# Pairing a minibinder with a ferredoxin strand

How does a small protein hold a site that offers both backbone hydrogen-bonding groups and greasy side chains, with charges close by? It has to satisfy the first and cover the second without stranding the third. Our target is a (2Fe-2S) ferredoxin domain-containing protein from Bacillaceae. Every structure and outcome here is computed, so binding is predicted and never measured.

The target: MKQLNHPFTKQLFLCNGKSCSRNGAEDVTKAIRDEIRQVNAEHDIHTTKTLCNGKCQEGPIVIVYPEGIWYGGMTEEGGRKLIERIIGKTEQ

The starting 76-residue binder: SDYFSENEIDIEVELDKDKRKAKVTIEAKGITEEARKEAQEVAQQIVKENWGESPERLRLQIAIATTFVILAYLQS

The two are predicted to dock like this:
């Protein structure tokens, strides 16, 4: 058995509804990915964006691993705050 | 540079729960057709084994599992 070294400490899953007509400029995913870059955390935080062919009833959904915490109704501001919390710079 | 591309995967999940079918379209740096095929097979198996789940839960399960399939293929 060999433990592999991987570069990321967090994995985020970002689920958005594909059928929404909104442009990606207000995309929660873009806000999160931009914030990760802004705070220089690209080596620590991996993201998987998923687009679905239906409407997400609880969406946008963000799941944080390894904790397995699920956030529904995510917003751009909420996403930025989540990243800041992950890196330890955000108040409770 | 190339490391930034490796921290991002985009997945489109087309789920037809009535027919117990899933189609995944995946974009990631360095992805191969072998990795795409494996991810599609995993997605289909998830739908088959979990068809009682809500569409939202199935899509999330698929995104999670296929992410790790892709990362295993792209691991340097």
């Amino acid at each position: 058995m060999k433990q592999l070294n991987h570069p990321f400490t967090k994995q985020l899953f970002l689920c958005n509804g594909k059928s929404c007509s909104r442009n990606g400029a207000e995309d929660v995913t873009k806000a999160i990915r931009d914030e990760i870059r802004q705070v220089n955390a690209e080596h620590d935080i991996h993201t998987t964006k998923t687009l679905c062919n239906g409407k997400c009833q609880e969406g946008p959904i963000v799941i944080v691993y390894p904790e397995g915490i699920w956030y529904g109704g995510m917003t751009e501001e909420g996403g930025r705050k989540l990243i800041e919390r992950i890196i330890g710079k955000t108040e409770q | 540079s190339d490391y930034f591309s490796e921290n991002e995967i985009d997945i489109e999940v087309e789920l037809d729960k009535d027919k117990r079918k899933a189609k995944v379209t995946i974009e990631a740096k360095g992805i191969t057709e072998e990795a795409r095929k494996e991810a599609q097979e995993v997605a289909q198996q998830i739908v088959k084994e979990n068809w009682g789940e809500s569409p939202e839960r199935l899509r999330l399960q698929i995104a999670i599992a296929t992410t790790f399939v892709i990362l295993a293929y792209l691991q340097s």

The binder's first strand pairs with the target's backbone from Thr47 to Leu51, while its second helix covers target Phe13, Ile63 and Trp70. Each round makes substitutions in the best binder so far, the parent sequence, which changes only when a variant is predicted to bind better.

## Asn7Thr + Glu14His

Binder Asn7 touches target Phe8, Glu42 and His46 and hydrogen-bonds to the Ile45 backbone; Glu14 grazes target Lys18 and Asn53. The variant's predicted affinity stays about level with the parent's. Thr7 loses target Phe8 and Ile45 but keeps the backbone pairing with Thr47, while His14 skims Leu51. New helix contacts may compensate.

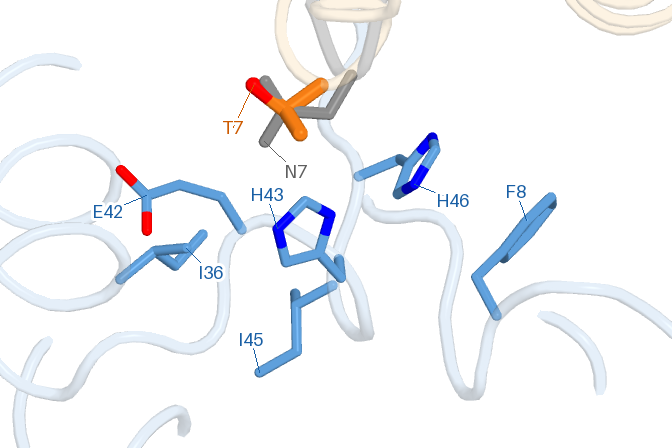
Asn7Thr near target Phe8, Glu42, Ile45 and His46, with the old side chain gray, the new one orange and target residues blue. Here and below, any dashes link polar atoms that lie close in one sampled model; the description keeps to bonds found in a majority of the models.

## Asp10Thr + Leu15Ala

Binder Asp10 forms a salt bridge with target Arg33 and lies against Lys49; Leu15 brushes target Asn53. The predicted interface binds worse, and no reliable pose emerges. Removing a carboxylate between two positive residues is a plausible cause, though Ala15 may contribute.

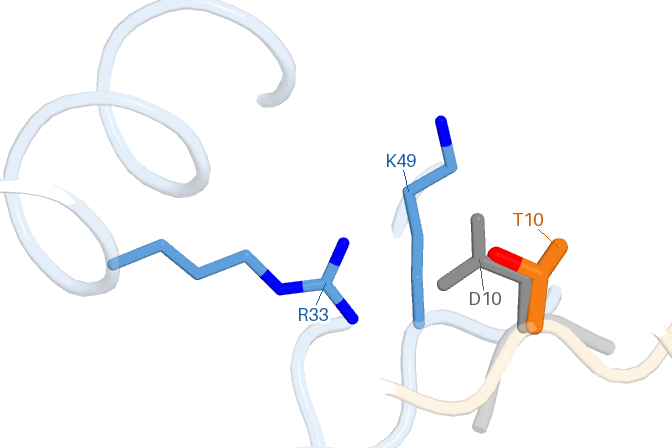
Asp10Thr with target Arg33 and Lys49.

## Glu8Trp + Thr67Asn

Binder Glu8 rests against target Arg33, while Thr67 touches target Phe13 and hydrogen-bonds to Thr48. Relative to the parent sequence, the pair lowers predicted affinity. The binder's placement becomes uncertain. Losing either the negative charge or threonine's methyl group could be responsible.

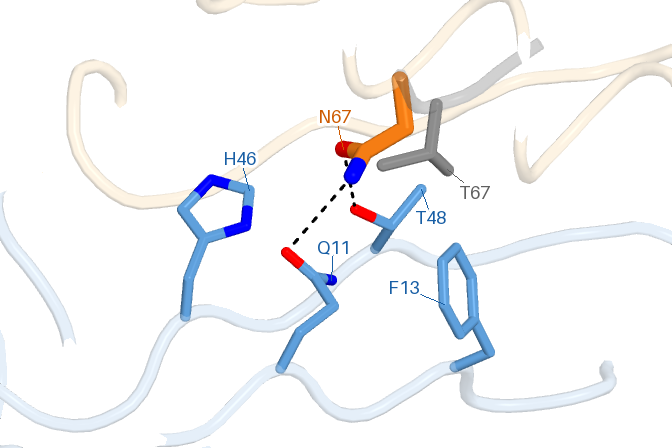
Thr67Asn among target Gln11, Phe13, His46 and Thr48.

## Ile9Trp + Ile64Phe

Binder Ile9 contacts target His46 and Thr48, and Ile64 contacts target Phe13. The pair is predicted to make little difference to binding. Trp9 keeps its backbone bonds but loses target Thr48, while Phe64 also reaches Tyr65. The two changes may cancel.

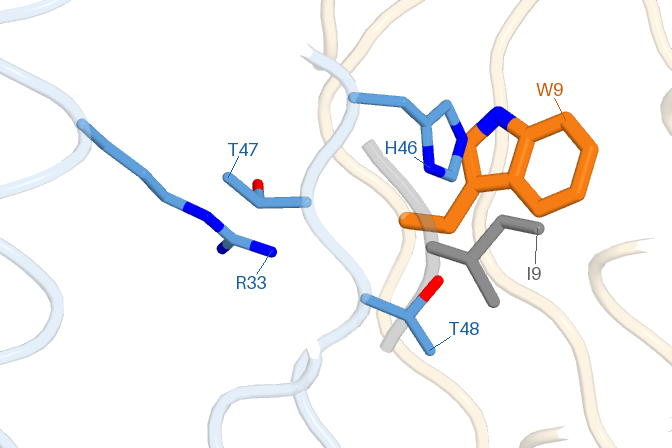
Ile9Trp with target Arg33, His46, Thr47 and Thr48.

## Ala63Ser

Binder Ala63 sits against target Thr50. This variant's predicted affinity roughly matches the parent's. Ser63 adds a hydrogen bond to that threonine, which perhaps only repays the cost of taking a hydroxyl out of water.

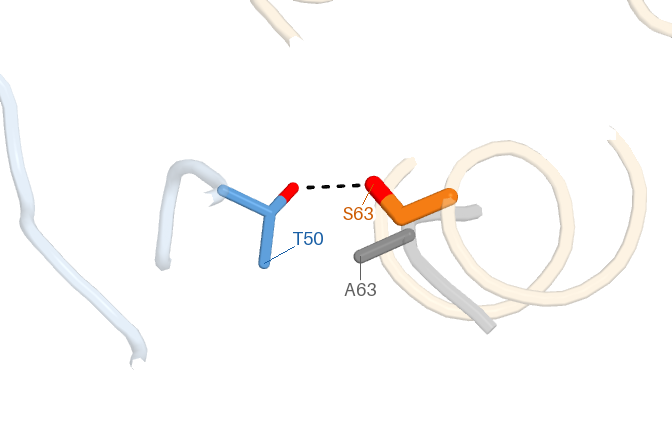
Ala63Ser beside target Thr50.

## Ile11Ala + Ile64Trp

Binder Ile11 touches target Thr48 and makes backbone bonds along Lys49 to Leu51; Ile64 meets target Phe13. The modelled interface binds much as before. Ala11 gives up target Thr48 and the Leu51 bond, while Trp64 spans Phe13 and Tyr65, possibly offsetting the loss.

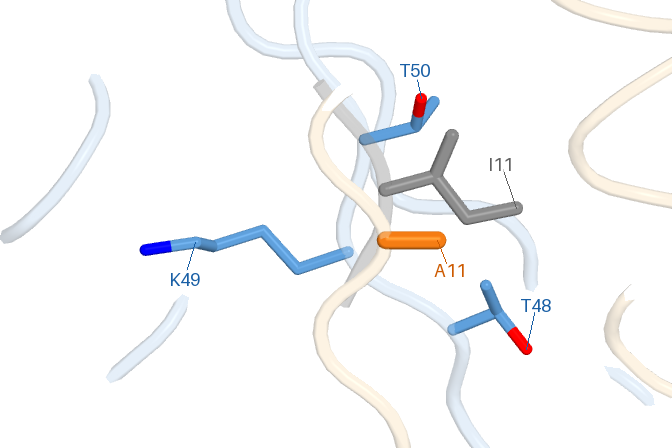
Ile11Ala with target Thr48, Lys49 and Thr50.

## Tyr3Gln

Binder Tyr3, in a loop, has no lasting contact with the target. The substitution keeps predicted affinity near the parent's baseline. Gln3 makes no stable contact either. Binder Glu12's salt bridge and Val13's backbone bond both vanish, suggesting that they are marginal.

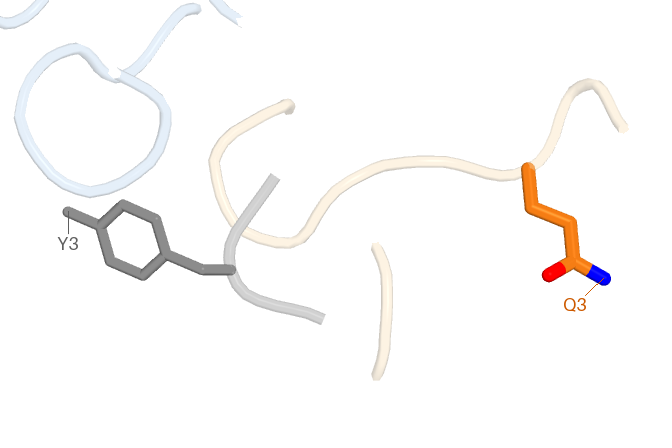
Tyr3Gln, with the old binder laid onto the new pose and no target residue close enough to draw.

## Phe4Tyr + Thr67Gln

Binder Phe4 has no regular partner on the target, whereas Thr67 engages target Phe13 and Thr48. The pair is expected to impair binding. The complex has no dependable arrangement. Both amides tried at 67 accompany a decline, hinting that compact threonine fits better, though neither is tested alone.

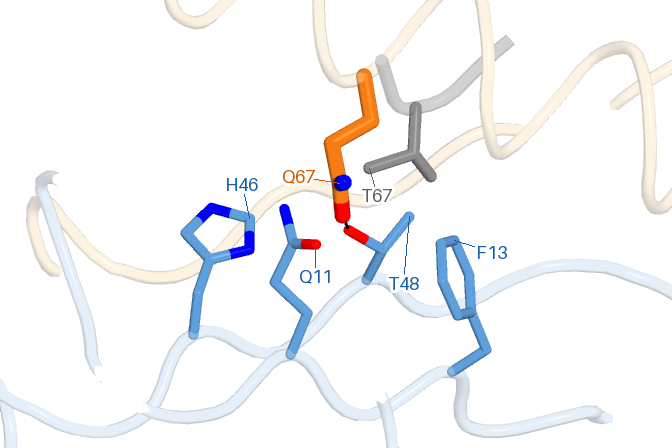
Thr67Gln among target Gln11, Phe13, His46 and Thr48.

## Glu8Tyr + Phe68Val

Binder Glu8 touches target Arg33, and Phe68 touches target Phe13. The variant's computed affinity sinks below the parent's. With no trustworthy pose, we cannot tell whether the lost charge or the lost ring matters more.

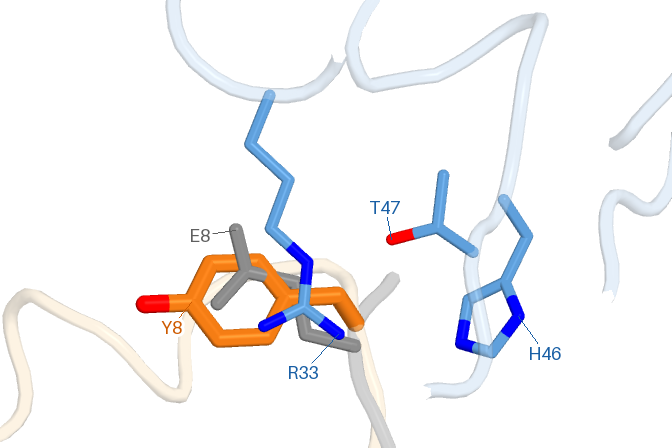
Glu8Tyr near target Arg33, His46 and Thr47.

## Glu12Val + Glu14Asp

Binder Glu12 forms a salt bridge with target Lys18; Glu14 lightly touches target Lys18 and Asn53. The predicted interface binds about as well as before. Val12 grazes target Leu51 and Asp14 has no persistent partner, so the salt bridge again looks dispensable.

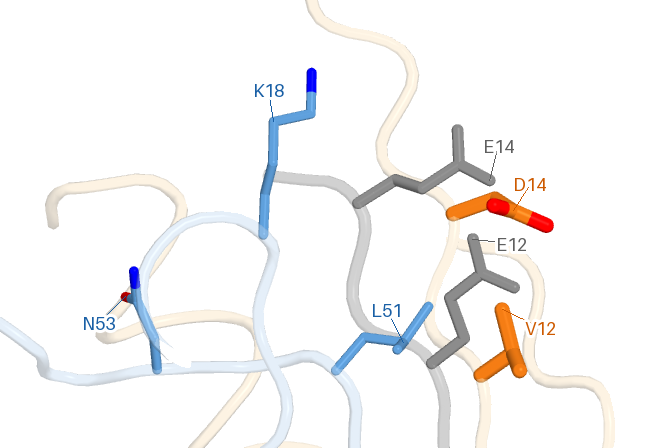
Glu12Val + Glu14Asp with target Lys18, Leu51 and Asn53.

## Glu8Lys + Ile64Tyr

Binder Glu8 adjoins target Arg33, and Ile64 adjoins target Phe13. Against the parent sequence, the pair sharply lowers predicted affinity. No convincing pose remains. Other aromatics at 64 appear tolerated, so suspicion falls on placing lysine beside a positive arginine, although tyrosine could share the blame.

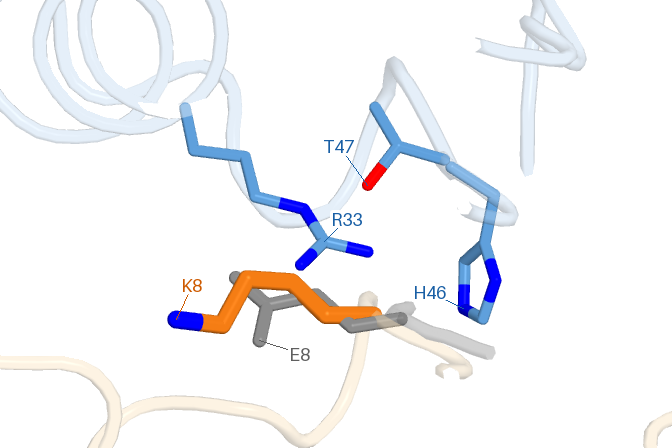
Glu8Lys near target Arg33, His46 and Thr47.

## Ile64Arg + Gln75Asn

Binder Ile64 contacts target Phe13, while Gln75 skims target Leu4 and Asn5. The pair is predicted to improve binding, and it enters the parent sequence. Arg64 lies against target Phe13 and Tyr65; Asn75 brushes Asn5 and His6. Phenylalanine and tryptophan at 64 reach the same rings without a predicted gain, so a cation–π attraction may matter, though Asn75 could contribute.

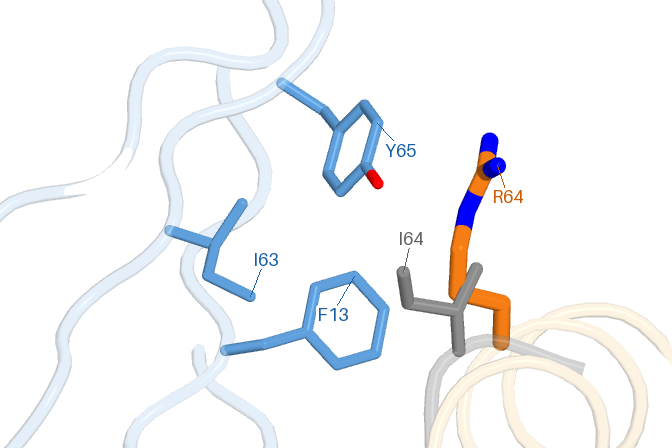
Ile64Arg with target Phe13, Ile63 and Tyr65.

## Ile9Met + Val13Ile

Binder Ile9 touches target His46 and Thr48; Val13 now lacks a consistent contact. The variant's predicted affinity rises above the parent's, and both substitutions are carried forward. Met9 preserves the old contacts, while Ile13 makes backbone bonds to target Leu51 and Asn53. The helix gains contacts with target Phe13 and Phe8. Longer strand pairing or snugger packing could explain the result.

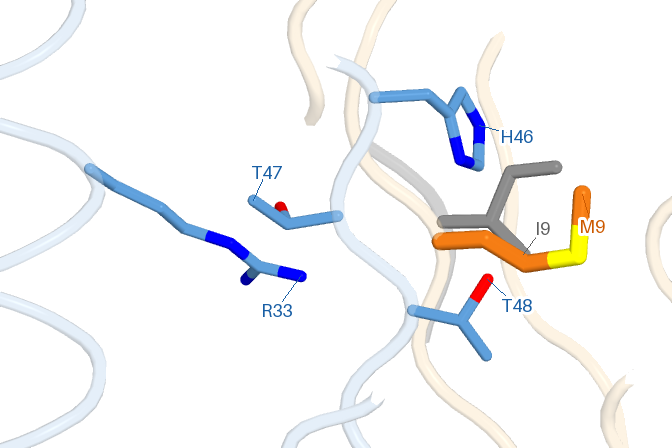
Ile9Met with target Arg33, His46, Thr47 and Thr48.

## Glu12Val + Arg57Glu

Binder Glu12 pairs with target Lys18 and touches Leu51; Arg57 grazes target Trp70. The modelled interface binds better, and this variant becomes the parent sequence. Val12 keeps only target Leu51, and Glu57 has no stable partner. Valine suits a strand, but the earlier variant carrying it gave no predicted gain, and the contacts do not explain this one.

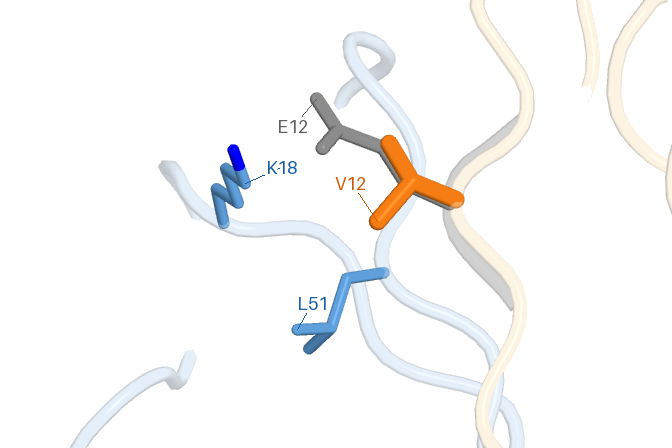
Glu12Val with target Lys18 and Leu51.

## Ile11His + Arg64Trp

Binder Ile11 lies against target Thr48, and Arg64 against target Phe13 and Tyr65. Relative to the parent sequence, the pair lowers predicted affinity. His11 touches target Thr48 and Thr50, and Trp64 retains both rings, while binder Thr67 loses target Phe13. The cost may come from burying polar histidine or from removing arginine's charge.

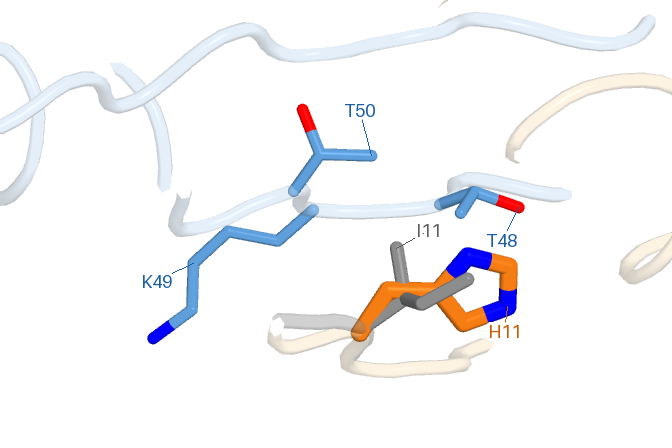
Ile11His with target Thr48, Lys49 and Thr50.

## Phe4Leu

Binder Phe4 makes no sustained contact with the target. The substitution is expected to improve binding, and it is kept. Leu4 only brushes target Arg33, and binder Thr67 loses target Phe13. These contacts hardly account for the gain; perhaps the loop settles differently.

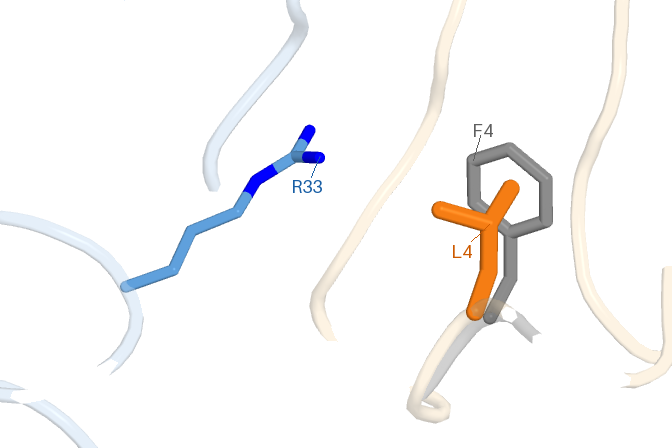
Phe4Leu near target Arg33.

## What this target wants

The best design overall carries Phe4Leu + Ile9Met + Glu12Val + Val13Ile + Arg57Glu + Ile64Arg + Gln75Asn. It has a confidently modelled interface and is predicted to bind far better than the start.

Its sequence: SDYLSENEMDIVIELDKDKRKAKVTIEAKGITEEARKEAQEVAQQIVKENWGESPEELRLQIARATTFVILAYLNS

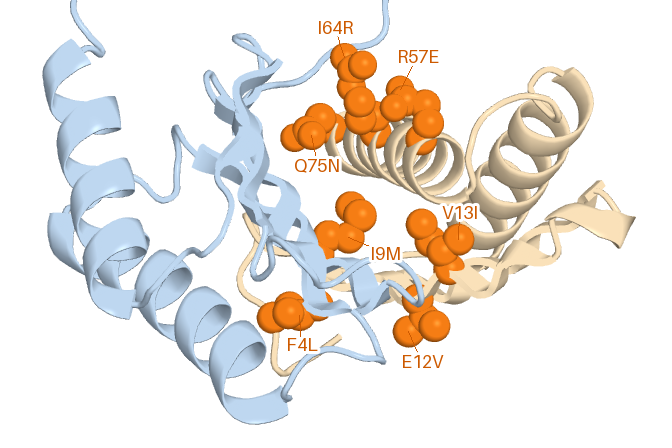
The final complex, with the target pale blue, the binder pale orange and side chains that differ from the start as orange spheres.

The predictions favor a binder strand whose residues 7, 9 and 11 pair with the target's backbone from Thr47 to Leu51. Nonpolar side chains suit its core: binder Met9 and Ile11 against target Thr48, Val12 against Leu51, and Ile13 against Thr50. They also favor acids at binder positions 8 and 10, where Glu8 ends up forming a salt bridge with target Arg37, and Asp10 with target Arg33 and Lys49.

On the binder's helix, the favored design surrounds target Phe13 with Leu60, a small residue at 63, and Arg64, which also reaches target Tyr65. Binder Thr67 hydrogen-bonds to target Thr48, Arg59 does so to target Asn53, and Leu71 covers target Phe8 and His46. Leucine is preferred to phenylalanine at binder position 4.

The predictions argue against removing either acid, and especially against a positive charge at 8. They also discourage amides at 67, valine at 68, and histidine at 11 combined with tryptophan at 64. All these warnings come from paired substitutions, so the blame on any single residue remains an inference.